# Designing a minibinder against a DUF3788 family protein

The target is a bacterial DUF3788 family protein.

Target sequence: MDERPFSDKTIQPSDEDIKRILNKSYIYYSELNILANQFKKEWHFSKSSGWMLKVHNGKKALFYLIPLNNSFIISLTLREQEKSEFISNNNLIELHNQIKNAKKYSEGFALKFEISDNESFLPLKTLIDELIVKRLQF

Starting binder sequence: SRARRAAELLARIEEYEFLEEFLRLLRRAQRRGRVSREDRQDIFDIFAANPDEVFELGVQFLEQLGVQ

Predicted structure:
Amino acid sequence: MDERPFSDKTIQPSDEDIKRILNKSYIYYSELNILANQFKKEWHFSKSSGWMLKVHNGKKALFYLIPLNNSFIISLTLREQEKSEFISNNNLIELHNQIKNAKKYSEGFALKFEISDNESFLPLKTLIDELIVKRLQF
Amino acid sequence: SRARRAAELLARIEEYEFLEEFLRLLRRAQRRGRVSREDRQDIFDIFAANPDEVFELGVQFLEQLGVQ
Repeated sequence: MDERPFSDKTIQPSDEDIKRILNKSYIYYSELNILANQFKKEWHFSKSSGWMLKVHNGKKALFYLIPLNNSFIISLTLREQEKSEFISNNNLIELHNQIKNAKKYSEGFALKFEISDNESFLPLKTLIDELIVKRLQF
Repeated sequence: SRARRAAELLARIEEYEFLEEFLRLLRRAQRRGRVSREDRQDIFDIFAANPDEVFELGVQFLEQLGVQ
């Protein structure tokens, strides 16, 4: 059972707090921040998740990041056309089964990734890179 | 009874203190008189970032809103 380390709604985490809590996983968080610099970032709180970081393109969320002890969760969603494109994209081959098997909802497909090492991070980073490219197309 | 079920789900969701992004979006949709497809996607994204039990409540709430 994971515990949300930032559970005080009156104290939004600082970068120093995040570095301490993520520990060895901080480097992956830092790389995602560099990737996300072209977008808006907002911290949101819920009782069940604690503090989470929303990275968004205009009003649309690109992904949410939820810090944990020594790791973090990335939550993102795909629309149907994005799923269809991504399951035939050879750059995402490591994620094809996870994307194919995601439960279908009327609103789209939800994916969660817990990031704690290169093996979990590198496929996710590729997915986010591809999603950014897809959502910038007209 | 879909309206009653939606109200019951909303009350349960409000026990998850400070889902402010969702409540702000819902109030905005109420002022427009409808929940758009884009609003449903935004709600979905908000709840998907939460633990599975909260996420499933959000999905159930969206189902009670029906198609617009």

All structures and binding outcomes here are computed predictions, and none comes from an experiment.

## Round 1: p.Glu20Arg + p.Glu38Arg

Both substitutions reverse a charge on the binder. Glu20, in helix 2, has no lasting contact with the target, while Glu38, in helix 3, only grazes target Lys60.

The variant scores far below the starting design, which stays as the parent, meaning the best design so far. No reliable bound arrangement emerges. Extra positive charge may be unwelcome near the target's lysines, but there are no contacts to confirm that or to separate the substitutions.

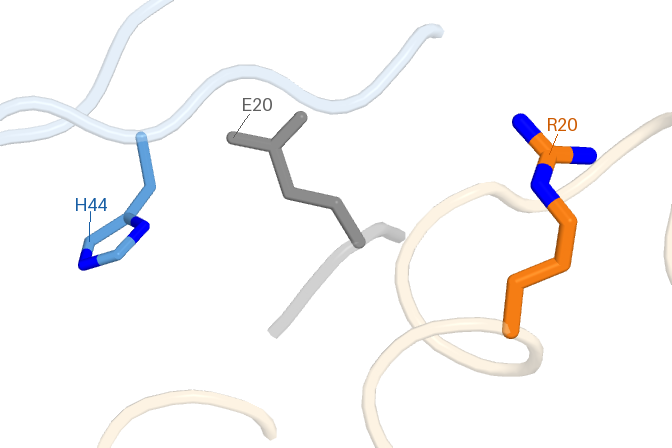
Here p.Glu20Arg is overlaid on the parent's pose near target His44, with the old side chain gray, the new one orange and the target blue. These views use one predicted model apiece and draw its polar contacts as dashes; only those that persist from model to model count as bonds in the text.

## Round 2: p.Pro51Phe

Binder Pro51 sits in the loop between helices 3 and 4, resting against target Ser48.

Phenylalanine is predicted to weaken binding greatly, and the binder can no longer be placed with confidence. The loop may depend on proline's rigidity, or may accommodate an aromatic ring poorly.

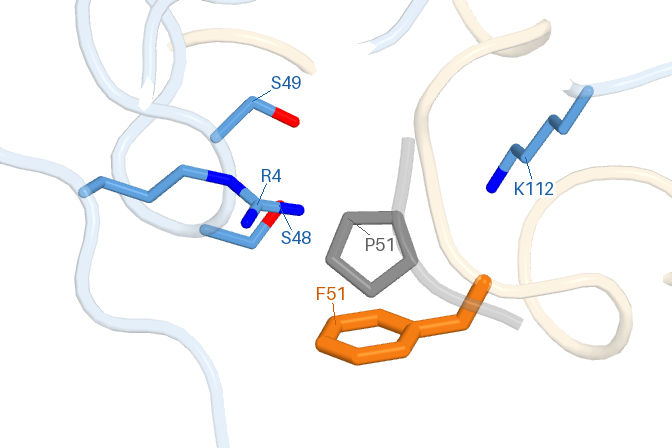
The p.Pro51Phe variant is laid onto the parent's pose beside target Arg4, Ser48, Ser49 and Lys112.

## Round 3: p.Phe44Tyr + p.Glu56Leu

Phe44, in binder helix 3, lies against target Thr77, Tyr105, Glu107, Gly108 and Phe109. Glu56, in helix 4, hydrogen bonds to the same Tyr105.

This pair underperforms the parent in silico by a wide margin. Tyr44 keeps most of the packing and hydrogen bonds to the target backbone at Gly108 and Ala110, while Leu56 finds no steady partner. The cost could come from burying a hydroxyl, losing the bond to Tyr105, or both.

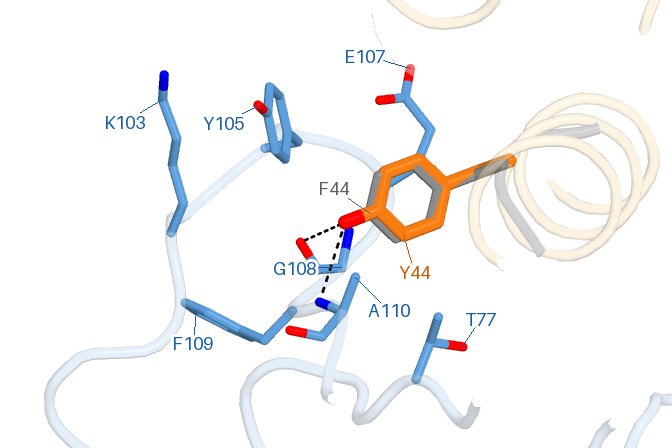
The site of p.Phe44Tyr is shown with target Thr77, Tyr105 and Glu107 through Ala110.

## Round 4: p.Phe55Trp + p.Leu62Met

Both positions belong to binder helix 4. Phe55 touches target Tyr105 and Ala110, and Leu62 leans on target Glu107.

The change is computed to be strongly unfavorable. With no trustworthy pose, the reason is uncertain. Tryptophan may be too bulky for the space beside Tyr105, although the methionine could also contribute.

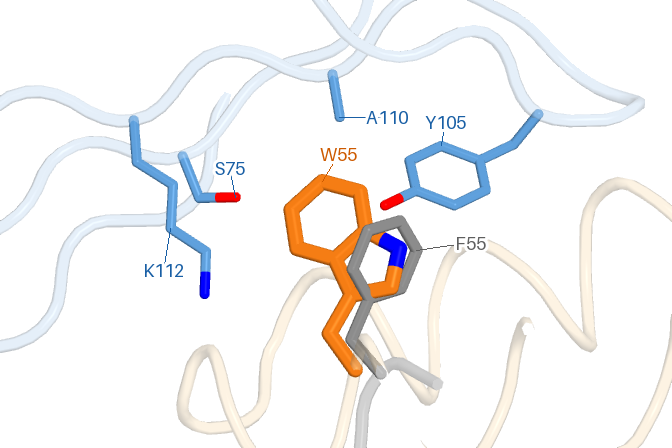
Target Ser75, Tyr105, Ala110 and Lys112 are drawn around p.Phe55Trp.

## Round 5: p.Leu19Asp + p.Asn50Leu

Leu19, in the binder's first loop, rests on target Ser46. Asn50, in the loop after helix 3, hydrogen bonds to target Ser46, Ser48 and Ser49, and through its backbone to Lys112.

Together these are predicted to strengthen binding, and the variant becomes the parent. Asp19 bonds to the backbone of target Phe45 with both its main chain and its side chain. Leu50 trades the serine bonds for packing on target Met52 and keeps the Lys112 bond. Nearby, binder Tyr16 gains a backbone bond and Glu17 a salt bridge to target Lys47, while binder Glu21 lets go of target His44, Lys54 and Tyr64.

Pairing with a target strand and covering a greasy methionine are both plausible gains, but this round cannot divide the credit.

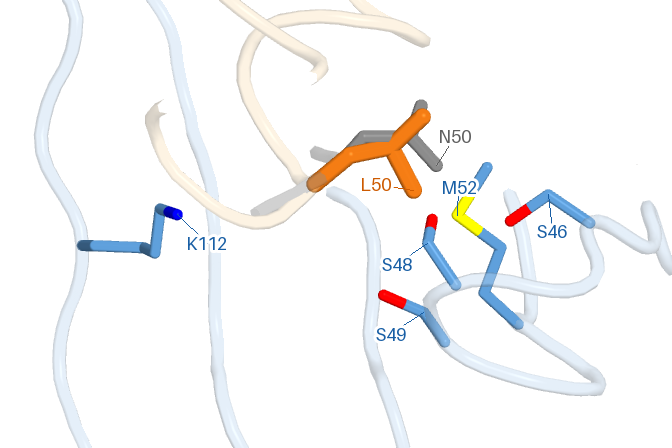
The view of p.Asn50Leu includes target Ser46, Ser48, Ser49, Met52 and Lys112.

## Round 6: p.Asp19Phe

This replaces the binder's newly acquired aspartate, which hydrogen bonds to the backbone of target Phe45.

The result scores below the parent, so Asp19 stays. Phe19 lies on target Ser46, as leucine did, and the Phe45 bonds disappear. So do the Tyr16 backbone bond and Glu17 salt bridge to target Lys47, though Glu17 finds other hydrogen bonds. This suggests that aspartate aligns the loop with the strand better than a hydrophobic residue does.

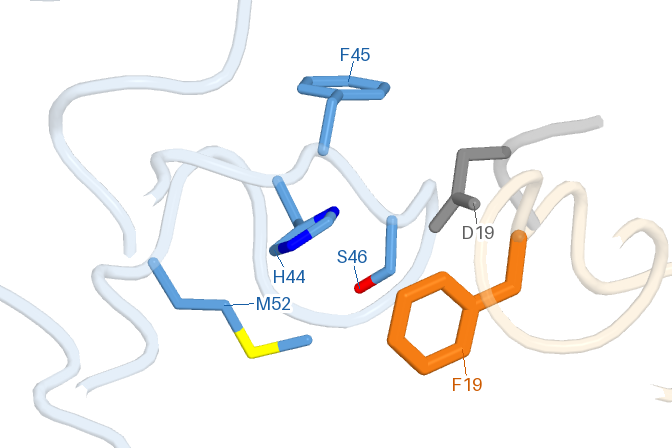
For p.Asp19Phe, the old binder is laid onto the new pose beside target His44, Phe45, Ser46 and Met52.

## Round 7: p.Ala49Val + p.Leu50Phe

Ala49 ends binder helix 3 and touches target Tyr64. Its neighbor Leu50 covers target Met52 and makes a backbone bond to Lys112.

The variant falls far below the parent in score. Val49 reaches target Met52, Tyr64, Ile66 and Ser75, while Phe50 lies on target Ser46, Ser48 and Ser49 instead of Met52. Binder Ala48 loses its backbone bond to Ser75, and Asp19 loses its side-chain bond to target Phe45. The combined bulk probably pushes the binder out of its close fit.

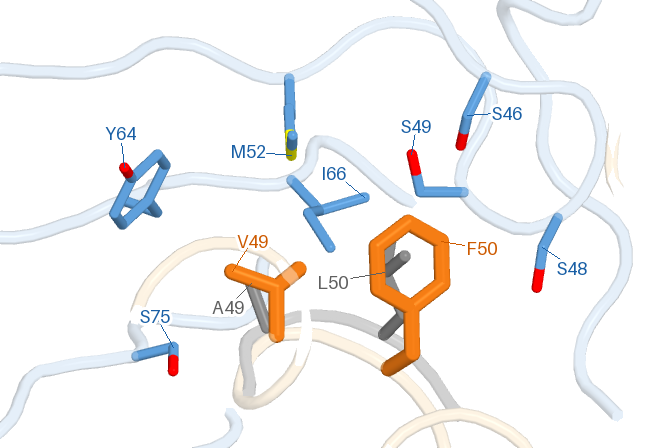
Both p.Ala49Val and p.Leu50Phe appear with target Ser46, Ser48, Ser49, Met52, Tyr64, Ile66 and Ser75.

## Round 8: p.Ile46Met

Ile46, in binder helix 3, sits against target Met52 and Tyr64.

Methionine outperforms isoleucine in silico and is carried forward with Asp19 and Leu50. It keeps both partners and also reaches target His44. Binder Asp19, Asp45 and Leu50 gain packing on target His44, Ala61 and Ser46, respectively. A side chain with more reach and no branch next to the backbone seems to fill this patch better.

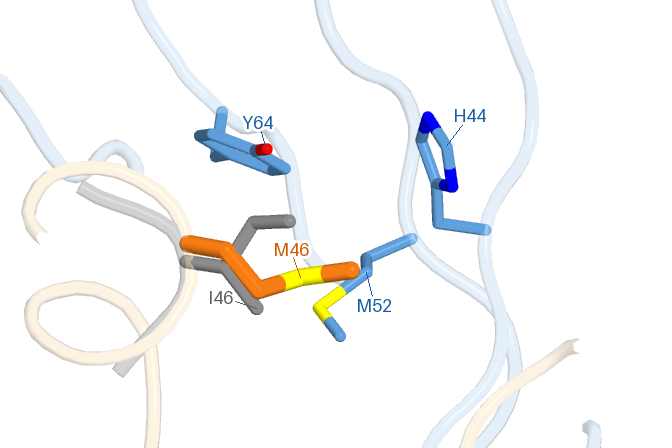
Target His44, Met52 and Tyr64 frame p.Ile46Met.

## Round 9: p.Asp45Phe + p.Pro51Tyr

Asp45, in binder helix 3, forms a salt bridge with target Lys60 and hydrogen bonds to Thr77 and the Ala61 backbone. Binder Pro51 touches target Ser48.

The pair is computed to be unfavorable. Phe45 contacts target Ala61 through Tyr64 and Leu76, and Tyr51 reaches the target's N-terminal Met1, Asp2 and Arg4. The added packing apparently fails to repay the loss of aspartate's polar bonds, proline's rigidity, or both.

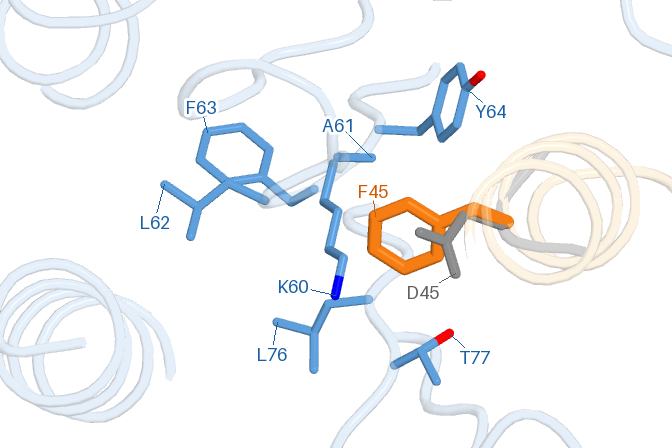
The close-up of p.Asp45Phe shows target Lys60 through Tyr64, Leu76 and Thr77.

## Round 10: p.Phe18Asn + p.Leu50Tyr

In the binder's loops, Phe18 rests on target Ser46 and bonds through its backbone to Lys9, while Leu50 lies against target Ser46 and Met52.

Binding is predicted to weaken sharply. Asn18 shifts to target Phe45 and Lys47, and binder Glu17 loses its hold on target Lys9 and Lys47. Tyr50 keeps leucine's partners. The disturbed first loop is a possible cause, though a poorly fitting ring at position 50 cannot be excluded.

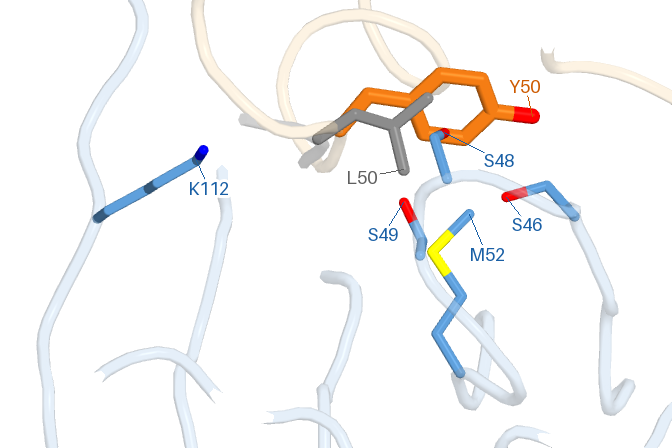
Around p.Leu50Tyr are target Ser46, Ser48, Ser49, Met52 and Lys112.

## Round 11: p.Glu17Asp

Binder loop residue Glu17 makes a salt bridge with target Lys47 and a backbone bond to target Lys9.

The variant scores about level with the parent and is not kept. The shorter Asp17 forms its salt bridge with Lys9 instead, so one lysine partner appears to be about as useful as the other.

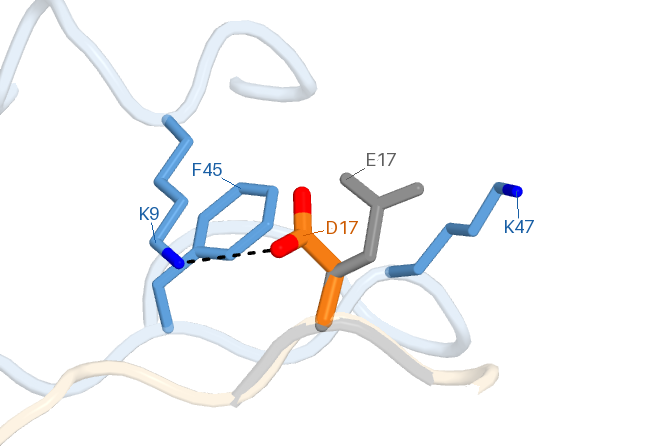
Target Lys9, Phe45 and Lys47 are shown beside p.Glu17Asp.

## Round 12: p.Tyr16Lys

Tyr16 closes binder helix 1, touching target Ser48 and pairing backbone to backbone with target Lys47.

Predicted binding is essentially unchanged, and the parent stands. Lys16 gives up the Ser48 contact but retains the backbone bond, which suggests that the ring contributes little.

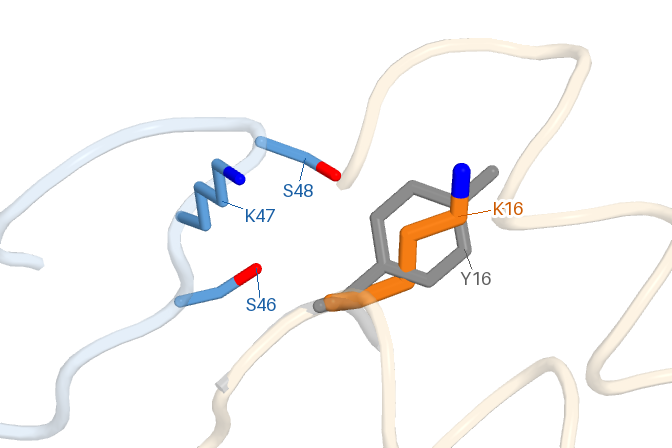
The p.Tyr16Lys site is drawn with target Ser46, Lys47 and Ser48.

## Round 13: p.Gln41Asn

From binder helix 3, Gln41 contacts target Lys60 and Glu107 and hydrogen bonds to the latter's backbone.

Shortening it is computed to be roughly neutral, so glutamine remains. Asn41 only brushes Glu107. The lost interactions may be worth little because water can satisfy the same polar groups.

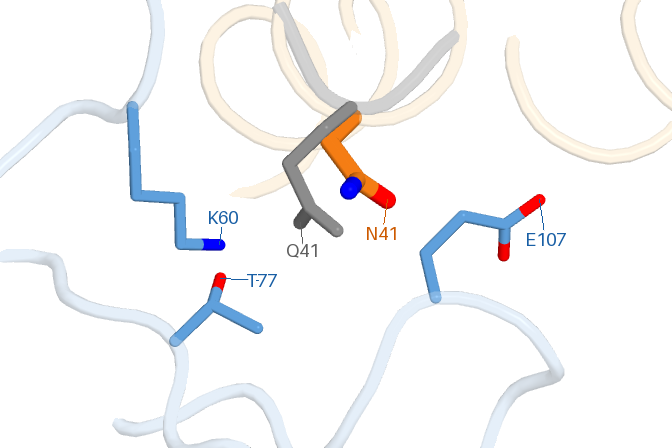
This view places p.Gln41Asn among target Lys60, Thr77 and Glu107.

## Round 14: p.Glu21Ser + p.Met46Phe

Glu21, in binder helix 2, sits near the like-charged target Glu42. Binder Met46 spans target His44, Met52 and Tyr64.

In silico the pair performs much like the parent, which is retained. Ser21 removes the like-charge pairing and scarcely meets His44, while Phe46 covers the same residues as methionine. The patch seems to accept a ring, although opposing effects of the two substitutions could be canceling.

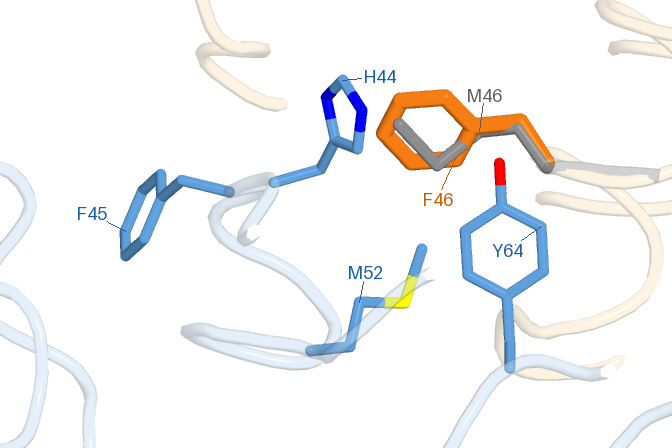
Target His44, Phe45, Met52 and Tyr64 surround p.Met46Phe.

## Round 15: p.Met46Leu + p.Asp52Glu

Binder Met46 again starts on target His44, Met52 and Tyr64. Asp52, in binder helix 4, makes only glancing contact with target Lys112.

The variant scores about the same as the parent, and neither substitution is adopted. Leu46 keeps methionine's partners, and Glu52 has no persistent one. Unlike isoleucine, leucine reaches His44, so covering the patch probably matters more than methionine's sulfur.

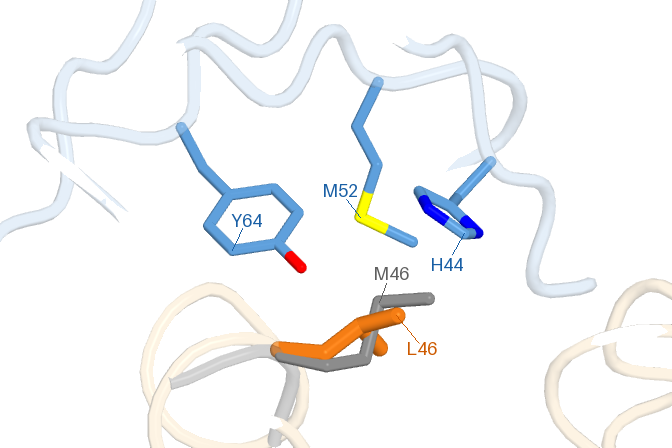
The p.Met46Leu substitution is shown against target His44, Met52 and Tyr64.

## Round 16: p.Glu38Arg + p.Ala48Lys

Both lie in binder helix 3. Glu38 now rests on target Lys59, and the backbone of Ala48 hydrogen bonds to target Ser75.

These substitutions are predicted to weaken binding. Arg38 merely skims target Gly58 and Lys59. Lys48 touches target Ala110, lacks the Ser75 bond and brings its charge close to target Lys112. Binder Phe55 and Val59 also lose their packing on target Ala110 and Tyr105, respectively. Repulsion and crowding are likely causes, though neither substitution is tested alone.

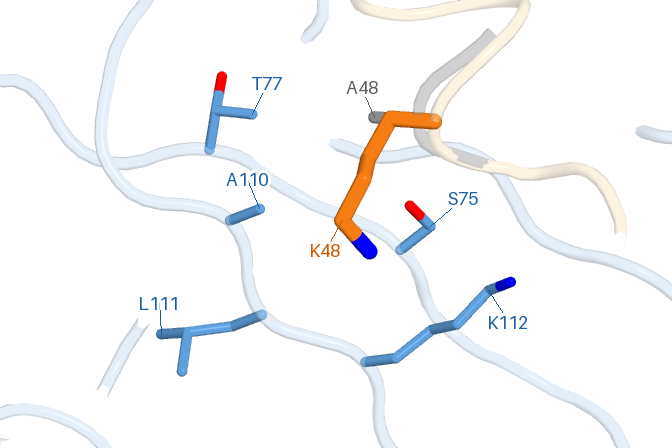
Near p.Ala48Lys are target Ser75, Thr77, Ala110, Leu111 and Lys112.

## Round 17: p.Ala49Leu

The methyl group of Ala49, at the end of binder helix 3, meets target Tyr64.

Leucine underperforms it in silico. The larger side chain touches target Met52, Tyr64, Ile66 and Ser75, and its backbone bonds to Lys112. However, binder Ala48 loses its bond to Ser75, and binder Leu50 leaves target Ser46. The Ser75 bond also vanishes in the valine-containing variant of round 7, which suggests that position 49 must be small for the helix to sit close.

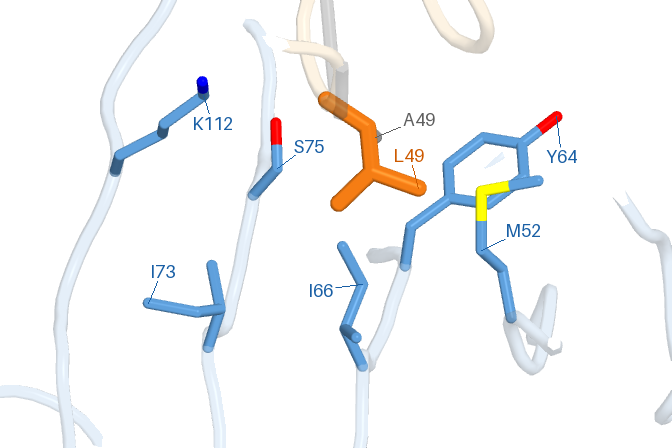
Target Met52, Tyr64, Ile66, Ile73, Ser75 and Lys112 are drawn with p.Ala49Leu.

## Round 18: p.Tyr16Met

Binder Tyr16 has its side chain on target Ser48 and its backbone bonded to that of target Lys47.

The computed effect is negligible, and tyrosine stays. Like lysine, Met16 preserves only the backbone bond, again pointing to the main chain as the useful part of this position.

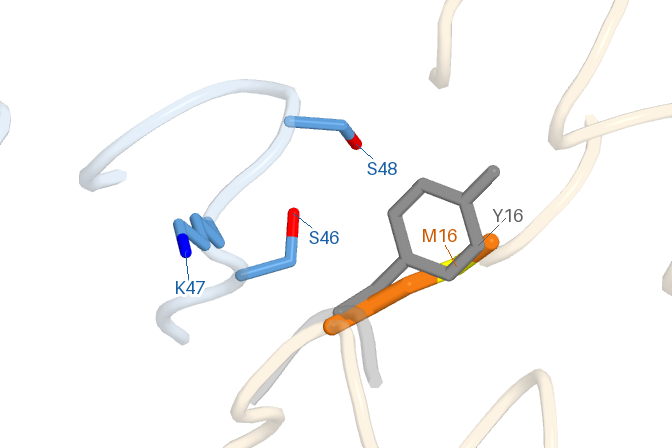
The view of p.Tyr16Met takes in target Ser46, Lys47 and Ser48.

## Round 19: p.Met46Ser + p.Leu62Arg

Binder Met46 covers target His44, Met52 and Tyr64, while Leu62, in helix 4, is now only in faint contact with target Glu107.

The combination scores below the parent. Ser46 hydrogen bonds to Tyr64 but gives up the packing, and binder Asp19 and Leu50 come away from target His44 and Ser46. Arg62 gains a salt bridge to Glu107. Most likely the new polar bonds cannot make up for uncovering the hydrophobic patch, though the arginine's own effect is unknown.

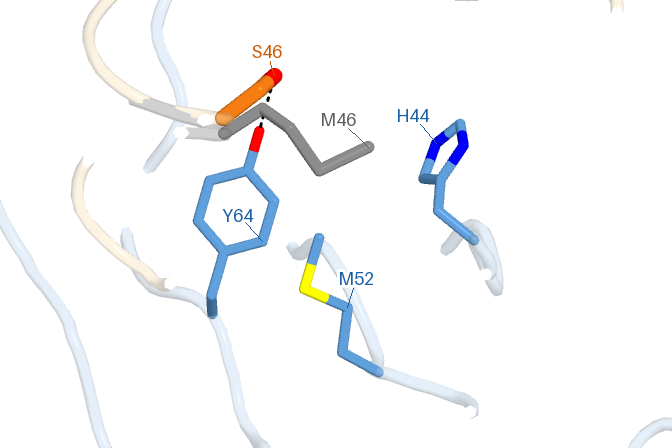
Target His44, Met52 and Tyr64 appear beside p.Met46Ser.

## The final design

The best design overall comes from round 8. It carries p.Leu19Asp + p.Ile46Met + p.Asn50Leu and scores far above the starting binder, with a confidently predicted interface.

Final binder sequence: SRARRAAELLARIEEYEFDEEFLRLLRRAQRRGRVSREDRQDIFDMFAALPDEVFELGVQFLEQLGVQ

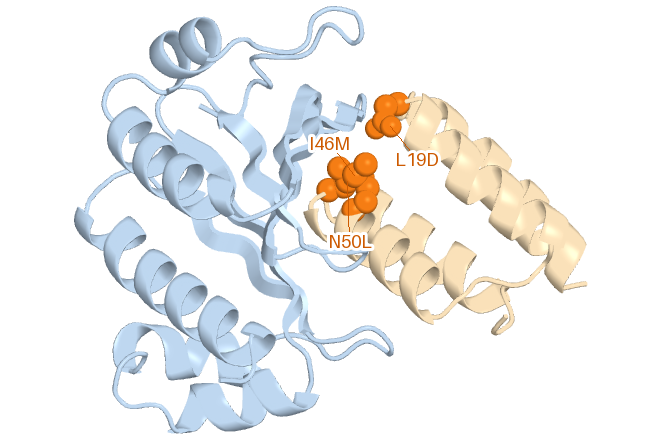
The whole final complex shows the target in pale blue and the binder in pale orange, with side chains that differ from the start as orange spheres.

## What this target wants from a binder

The predictions favor a helix lying closely across the target's strands. Binder position 46 does best with a hydrophobic side chain that reaches target His44 as well as Met52 and Tyr64. Methionine does this, and leucine and phenylalanine look comparable in paired substitutions. Beside it, the models favor small residues at 48 and 49, preserving the backbone bond to target Ser75, followed by Leu50 on target Met52 and Pro51 on target Ser48. The evidence for positions 48 and 50 comes only from paired changes.

In the binder's first loop, the predictions favor Asp19 bonded to the backbone of target Phe45. Either acid serves at position 17, next to target Lys9 and Lys47. Binder position 16 tolerates quite different side chains, and position 41 tolerates shortening.

The best model also retains binder Phe44, Phe55, Glu56 and Val59 around target Tyr105, and pairs binder Asp39, Asp42 and Asp45 with target Lys59, Lys54 and Lys60. None of these is tested on its own.

The predictions argue against added bulk at binder positions 48 to 51, added positive charge near the target's lysines, a hydrophobic residue at 19 and a small polar one at 46. A larger side chain often touches more of this target yet scores lower, so the models favor added packing where it leaves the existing backbone hydrogen bonds intact.